The site on this target, a BIG2 domain-containing protein from Porphyromonas, poses a mixed chemical problem. Its strands and neighbouring loops expose a few hydrophobic side chains among polar groups, backbone atoms and lysines, so a helical minibinder has to cover the greasy patches without stranding a polar group.

Target sequence: MKSLLKVGALATITLLTAVGATGCKDKNKPVNPDKITVTLDATAKTIEVGKSETLKATIKGKNVKGVTILWQSSDPKVATVDKSGTVKGIKAGTAKVTATASRGKASASCAITVKEAKK

Starting minibinder: QMSLTMAAYSGQQYAQYKDDPDLRELLQEKARELFSSRRGGLNMLRRMYRQWMTAKDPKKKAEYRRNYYNFAELMKPVLAELAAAEAANQ

Here is the predicted structure of the unmutated complex.
């Protein structure tokens, strides 16, 4: 079937192709040997359209010097986030802002609700 | 899979983080998760190109041009990897 040529399926099969190399359970480990974690100072925030709030990310673990945070919004039409973790409300709605460590793939998220400005 | 708005956003971040190769690599890893085929990645670029070409407001047109090139730079190694994978399957 032509669907077997999809890269997503091939990527899964590539992981399984390592199956011919007998049985190391550690193939998908260690992903985060330095036990890097990310936490945010809030898990939910409400922001008015046109207003901004800054989220603070804390990175813990071994060898964390030089680890930086990628900030992303699930819906930049509703809320954007810059490299400092400053979230700006764009349009009424909801979005999830996620901070991901540059190493170790650890992340944390904050639910953002954007409301029309005042009253 | 990925919307035009999300593609533009990812490209803008890639340009923004030009001095942080670890974050640029993370953005490319995320792109690899979202684009399972070369055709899918090229289709997104075509959609962004059309958005640019059909824009009438000069400010929007310039914005869409930047978005196209920023996303193209993010996707360049991803598309190259997918092309190599396709060639290996010949």
């Amino acid at each position: 079937m032509k669907s077997l040529l999809k890269v997503g399926a091939l990527a899964t099969i590539t992981l399984l192709t390592a199956v011919g190399a007998t049985g190391c359970k550690d193939k998908n480990k260690p992903v985060n040997p330095d036990k890097i974690t990310v936490t945010l100072d809030a898990t939910a925030k409400t922001i008015e359209v046109g207003k901004s709030e800054t989220l603070k990310a804390t990175i813990k673990g071994k060898n964390v010097k030089g680890v930086t945070i990628l900030w992303q919004s699930s819906d930049p039409k509703v809320a954007t986030v810059d490299k400092s973790g400053t979230v700006k409300g764009i349009k009424a709605g909801t979005a999830k802002v996620t901070a991901t460590a540059s190493r170790g793939k650890a992340s944390a998220s904050c639910a953002i609700t954007v409301k029309e400005a005042k009253k | 899979q990925m919307s035009l708005t999300m593609a533009a956003y990812s490209g803008q971040q890639y340009a923004q983080y030009k001095d942080d190769p670890d974050l640029r690599e993370l953005l490319q890893e995320k792109a690899r998760e979202l684009f399972s085929s070369r055709r899918g990645g090229l289709n997104m670029l075509r959609r962004m190109y059309r958005q640019w070409m059909t824009a009438k407001d000069p400010k929007k047109k310039a914005e869409y041009r930047r978005n196209y090139y920023n996303f193209a730079e993010l996707m360049k190694p991803v598309l190259a990897e997918l092309a190599a994978a396709e060639a290996a399957n010949q």

The structures and effects described here are predictions from a structural model, plausible but untested by experiment.

The binder's first helix lies along the target from Pro76 to Lys83, while its second gathers Leu23, Leu26 and Leu27 around the target's Leu70. Each mutant is compared with the template, the best design up to that point.

## Positions 23 and 27

Replacing binder Leu23 with Phe and Leu27 with Glu is predicted to weaken binding severely. In the template, both second-helix leucines touch the target's Leu70, and Leu23 also reaches Ile69 and Ser102. The mutant has no reliable docking arrangement. Added bulk or a charge beside a hydrophobic patch could be responsible, and this pair cannot distinguish them.

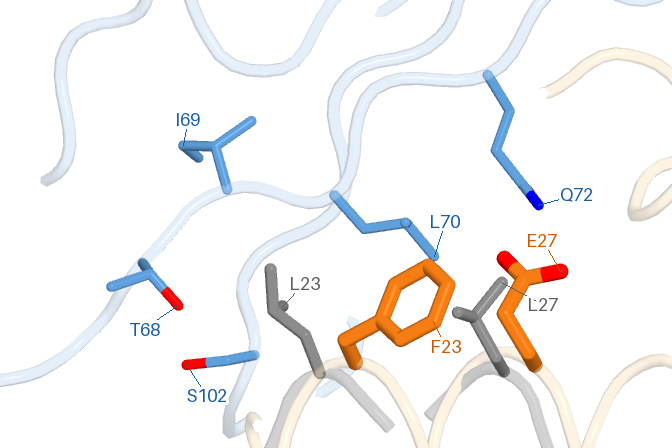
Leu23 to Phe and Leu27 to Glu, laid onto the earlier pose near target Ile69, Leu70 and Ser102, with old side chains gray, new ones orange and target residues blue. The close-ups each come from a single predicted structure, whose polar contacts are dashed; the text counts only contacts that most of the models share.

## Positions 6 and 23

Binder Met6 to Ile with Leu23 to Ala is predicted to be tolerated, without displacing the template. Ile6 keeps the first helix against the target's Pro76, whereas Ala23 only grazes Leu70 and Ser102. The binder shifts, losing its Lys30 contacts and the hydrogen bond from Gln13 to target Gln72, but gaining contacts with target Thr80, Asp82 and Lys83. These exchanges may roughly cancel.

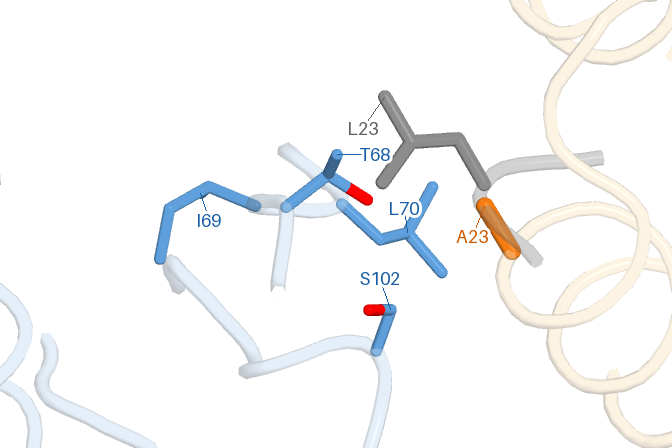
Leu23 to Ala beside target Ile69, Leu70 and Ser102.

## Position 36

Binder Ser36 to Lys leaves predicted affinity essentially unchanged, and the template stays. Neither side chain at this loop position makes lasting contact with the target, so although the pose moves, the added charge apparently finds no steady partner.

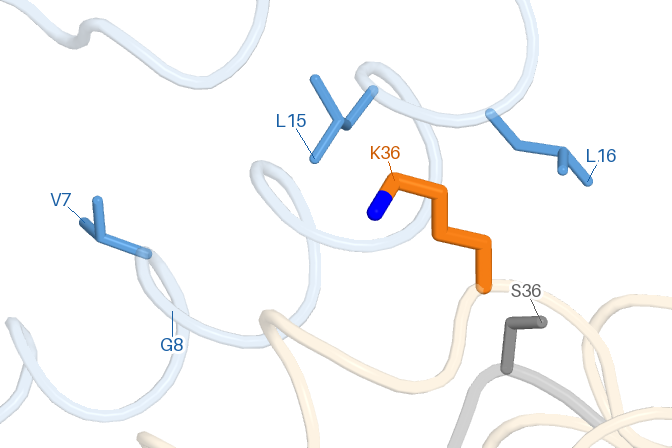
Ser36 to Lys with target Val7, Gly8, Leu15 and Leu16.

## Position 26

Binder Leu26 to Ala is expected to reduce affinity greatly. The leucine reaches from the second helix to the target's Leu70 and Thr100, and without it no dependable pose emerges. A lone methyl group is probably too short to cover that surface.

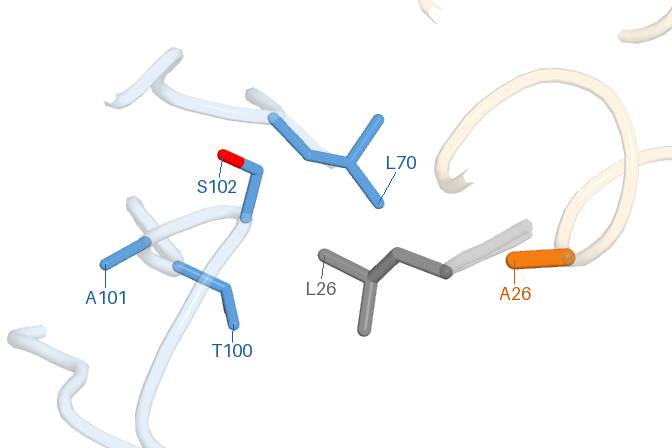
Leu26 to Ala near target Leu70, Thr100, Ala101 and Ser102.

## Position 9

With binder Tyr9 to Leu, the modelled interaction gets weaker. This first-helix tyrosine rests against the target's Gln72, Ser73 and Pro76 and hydrogen-bonds to the Ser73 backbone. Leucine keeps only Pro76. As the binder moves, its Asp20 loses a hydrogen bond to target Thr68, and its Leu23 leaves Ile69 and Leu70. The ring and hydroxyl seem to help position the whole interface.

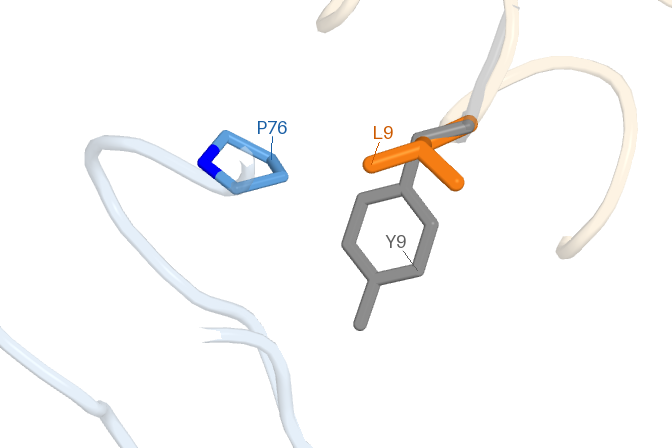
Tyr9 to Leu beside target Pro76, with the old binder laid onto the new pose.

## Positions 13 and 89

Binder Gln13 to His with Asn89 to Phe is predicted to be damaging. On the first helix, Gln13 hydrogen-bonds to both the target's Trp71 backbone and Gln72. Histidine retains only the former, and a new bond from binder Tyr17 to that backbone does not rescue the mutant. Position 89, on the fourth helix, has no steady target contact either way. The less adaptable histidine is the likelier cause, though it is not tested alone.

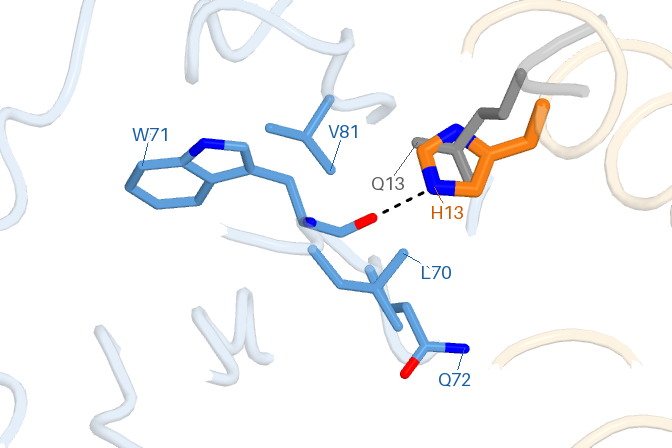
Gln13 to His among target Leu70, Trp71, Gln72 and Val81.

## Position 23

Binder Leu23 to Phe alone is predicted to weaken binding sharply. The leucine's fit against target Ile69, Leu70 and Ser102 gives way to an uncertain pose. Since the alanine mutant is tolerated, crowding by the rigid ring is a reasonable inference. This replacement could also account for the first mutant's outcome, leaving the effect of Glu27 unknown.

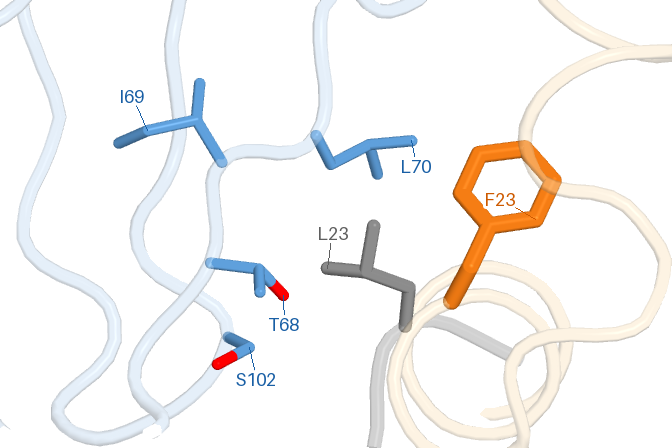
Leu23 to Phe, laid onto the earlier pose beside target Thr68, Ile69, Leu70 and Ser102.

## Positions 26 and 36

Combining binder Leu26 to Ser with Ser36 to Asp is expected to reduce affinity drastically. No trustworthy pose remains. Serine, like alanine, is presumably too small to take over the leucine's contacts with target Leu70 and Thr100, and it is polar as well. That fits the earlier result, although the new charge in the loop may contribute.

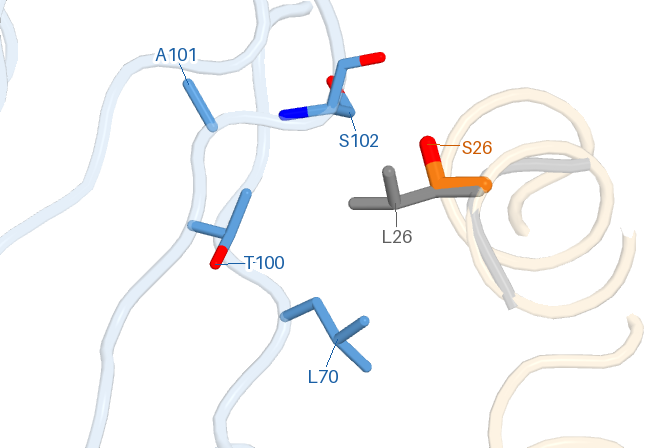
Leu26 to Ser, laid onto the earlier pose near target Leu70, Thr100 and Ser102.

## Position 9 again

Binder Tyr9 to Asp makes the modelled interaction much weaker. Aspartate merely brushes the target's Pro76 and gives up Gln72 and Ser73. The binder's Asp20 and Leu23 lose the same contacts as in the leucine mutant, while its Lys30 picks up target Thr100. Tyrosine, leucine and aspartate fall in an order suggesting that both reach and nonpolar surface matter here.

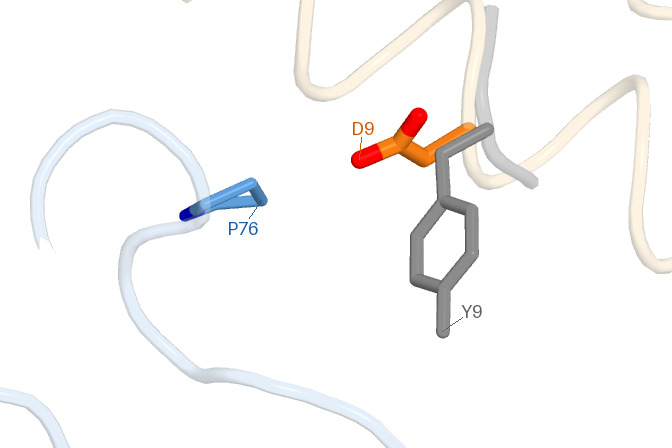
Tyr9 to Asp beside target Pro76, with the old binder laid onto the new pose.

## Positions 22 and 23

Binder Asp22 to Ile with Leu23 to Tyr is predicted to be highly damaging. Asp22, on the second helix, only skims the target's Ser102, while Leu23 sits against Ile69, Leu70 and Ser102. The mutant has no convincing placement. A second aromatic ring at position 23 supports the crowding explanation, though Ile22 cannot be cleared.

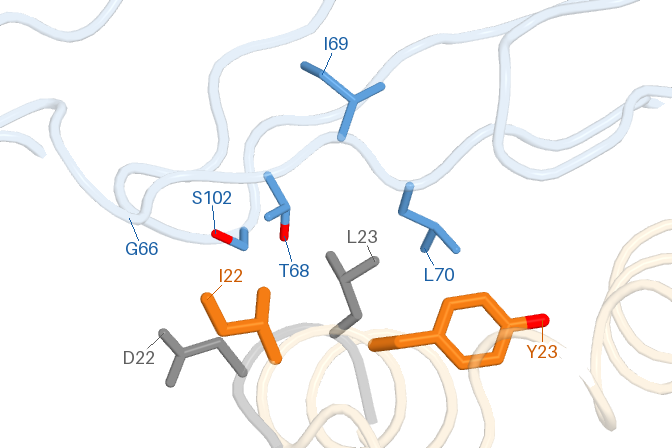
Leu23 to Tyr and Asp22 to Ile, laid onto the earlier pose near target Thr68, Ile69, Leu70 and Ser102.

## Positions 27 and 29

Binder Leu27 to Asn with Glu29 to Met is expected to reduce affinity substantially. Asn27 still touches the target's Leu70, but now with a polar amide. Met29, also on the second helix, loses the glutamate's marginal contact with target Lys105. In the shifted pose, binder Gln13 lets go of target Gln72 and binder Tyr17 bonds to the Trp71 backbone. Poorer hydrophobic matching or lost charge attraction could each explain the decline.

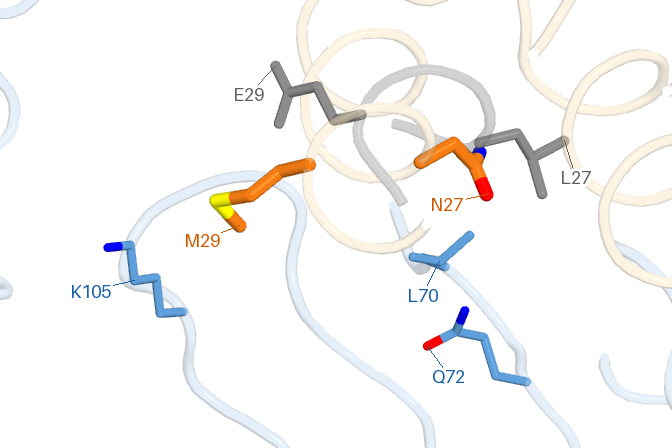
Leu27 to Asn and Glu29 to Met with target Leu70, Gln72 and Lys105.

## Positions 10 and 85

Binder Ser10 to Leu with Ala85 to Glu is predicted to strengthen binding, and this mutant becomes the template. Neither original residue holds the target. Leu10, on the first helix, just reaches target Gln72, while Glu85, on the fourth, makes no lasting contact. The pose adjusts so that binder Tyr17 hydrogen-bonds to the Trp71 backbone and binder Glu29 forms a salt bridge with Lys105, while binder Lys30 leaves Gln72. The benefit looks indirect and cannot be assigned to either replacement.

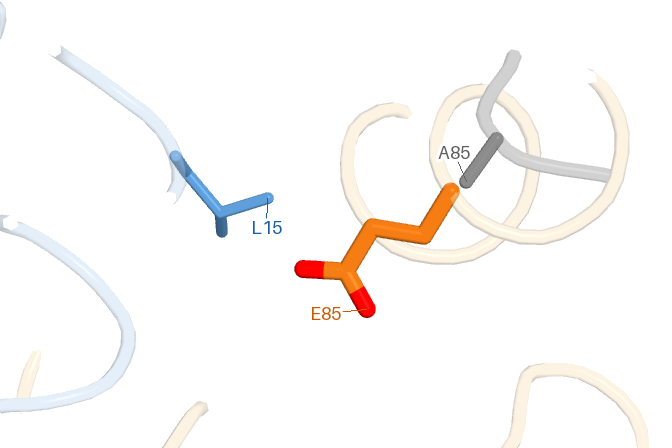
Ala85 to Glu with target Leu15, the old binder laid onto the new pose.

## Positions 17 and 25

With binder Tyr17 to His and Glu25 to Leu, the modelled interaction gets far weaker. The first-helix tyrosine spans the target's Leu70 and Lys83 and bonds to the Trp71 backbone, whereas histidine keeps only Lys83. Binder Lys30 regains target Gln72, and binder Leu23 loses Thr68. Position 25, on the second helix, stays out of steady contact, so the shorter ring is the more probable, but unproven, cause.

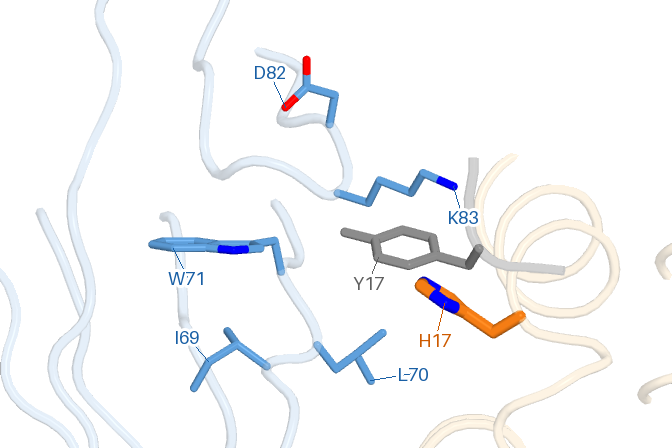
Tyr17 to His among target Leu70, Trp71, Asp82 and Lys83.

## Position 35

Binder Phe35 to Leu is expected to enhance affinity, and it joins Leu10 and Glu85 in the template. Neither side chain at this loop position engages the target, yet the binder settles differently. Its Thr5 gains contact with target Pro76, and its Tyr9 meets Thr80 and hydrogen-bonds to the Val81 backbone, while its Gln13 loses the bond to Gln72. The smaller residue may alter how the helices sit together.

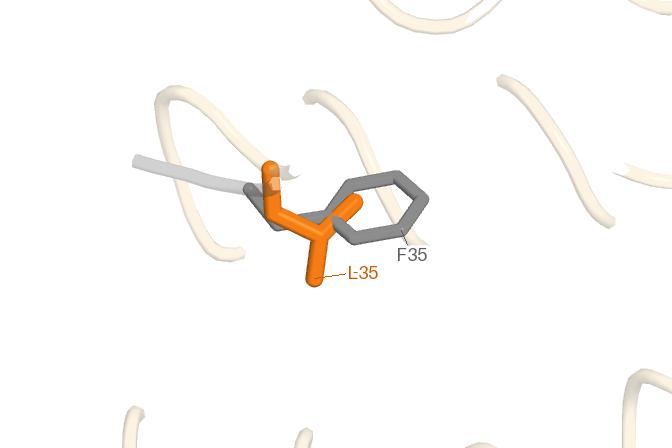
Phe35 to Leu, with the old binder laid onto the new pose and no target residue close enough to draw.

## Position 45

Binder Leu45 to Phe is predicted to weaken binding markedly. This third-helix position has no steady target contact before or after, but the pose shifts and binder Gln16 loses its hydrogen bond to the target's Lys83 backbone. The contacts hardly explain so large an effect, and disturbed packing within the binder is one possibility.

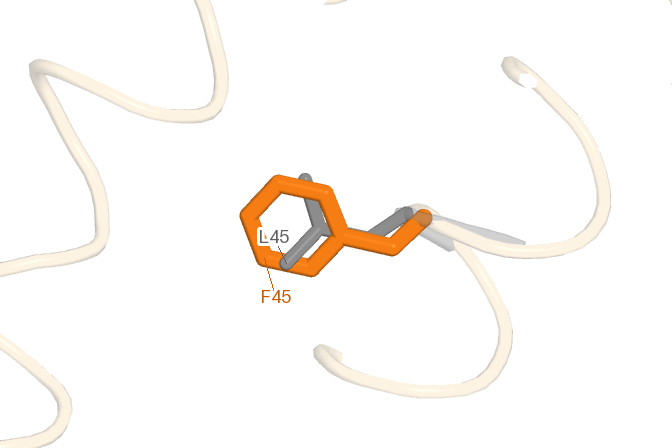
Leu45 to Phe, with the old binder laid onto the new pose and no target residue close enough to draw.

## Position 72

Binder Ala72 to Arg is predicted to be tolerated, with no clear gain, so the template stands. The pose moves, but neither residue at this fourth-helix position holds the target, which probably explains the neutral result.

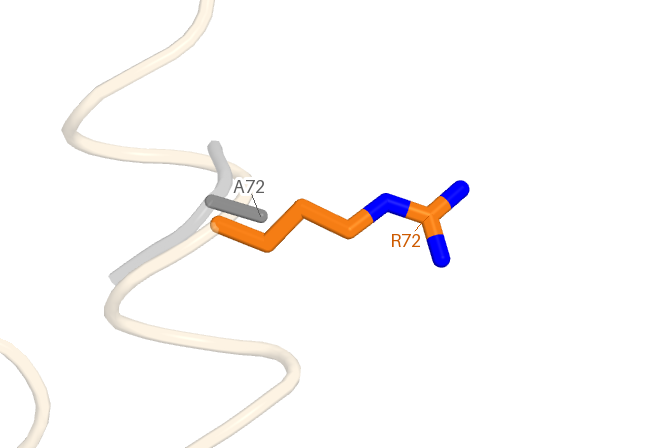
Ala72 to Arg, with no target residue close enough to draw.

## What the predictions favor

The best design carries Ser10 to Leu, Phe35 to Leu and Ala85 to Glu. It has a confidently modelled interface and is predicted to bind far better than the starting design.

Final minibinder: QMSLTMAAYLGQQYAQYKDDPDLRELLQEKARELLSSRRGGLNMLRRMYRQWMTAKDPKKKAEYRRNYYNFAELMKPVLAELAAEEAANQ

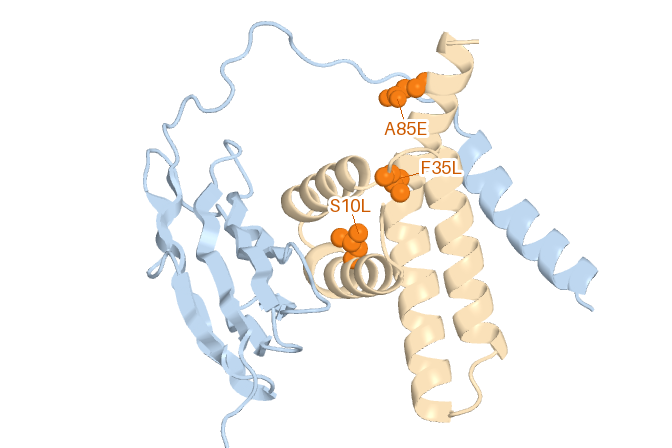
The final complex, with the target pale blue, the binder pale orange and side chains that differ from the start shown as orange spheres.

The predictions favor aliphatic side chains around the target's Leu70. Binder position 26 needs the reach of leucine, while position 23 accepts leucine or, in the pairing tried, alanine. Leucine is also the safest choice at 27, although that position is never changed alone.

On the binder's first helix, they favor tyrosine at 9 and, less certainly, at 17, each combining a broad ring with a hydroxyl that can reach the target's backbone. Glutamines at 13 and 16 bond to the backbone at target Trp71 and Lys83, binder Asp20 bonds to Thr68, and binder Thr5 and Met6 cover Pro76, with isoleucine apparently acceptable at 6.

The replacements to avoid are aromatic rings at binder position 23, small residues at 26, leucine or aspartate at 9, and probably histidine at 13 or 17. Positions outside the interface also deserve care, since the predictions favor leucine over phenylalanine at both 35 and 45, where neither holds the target directly.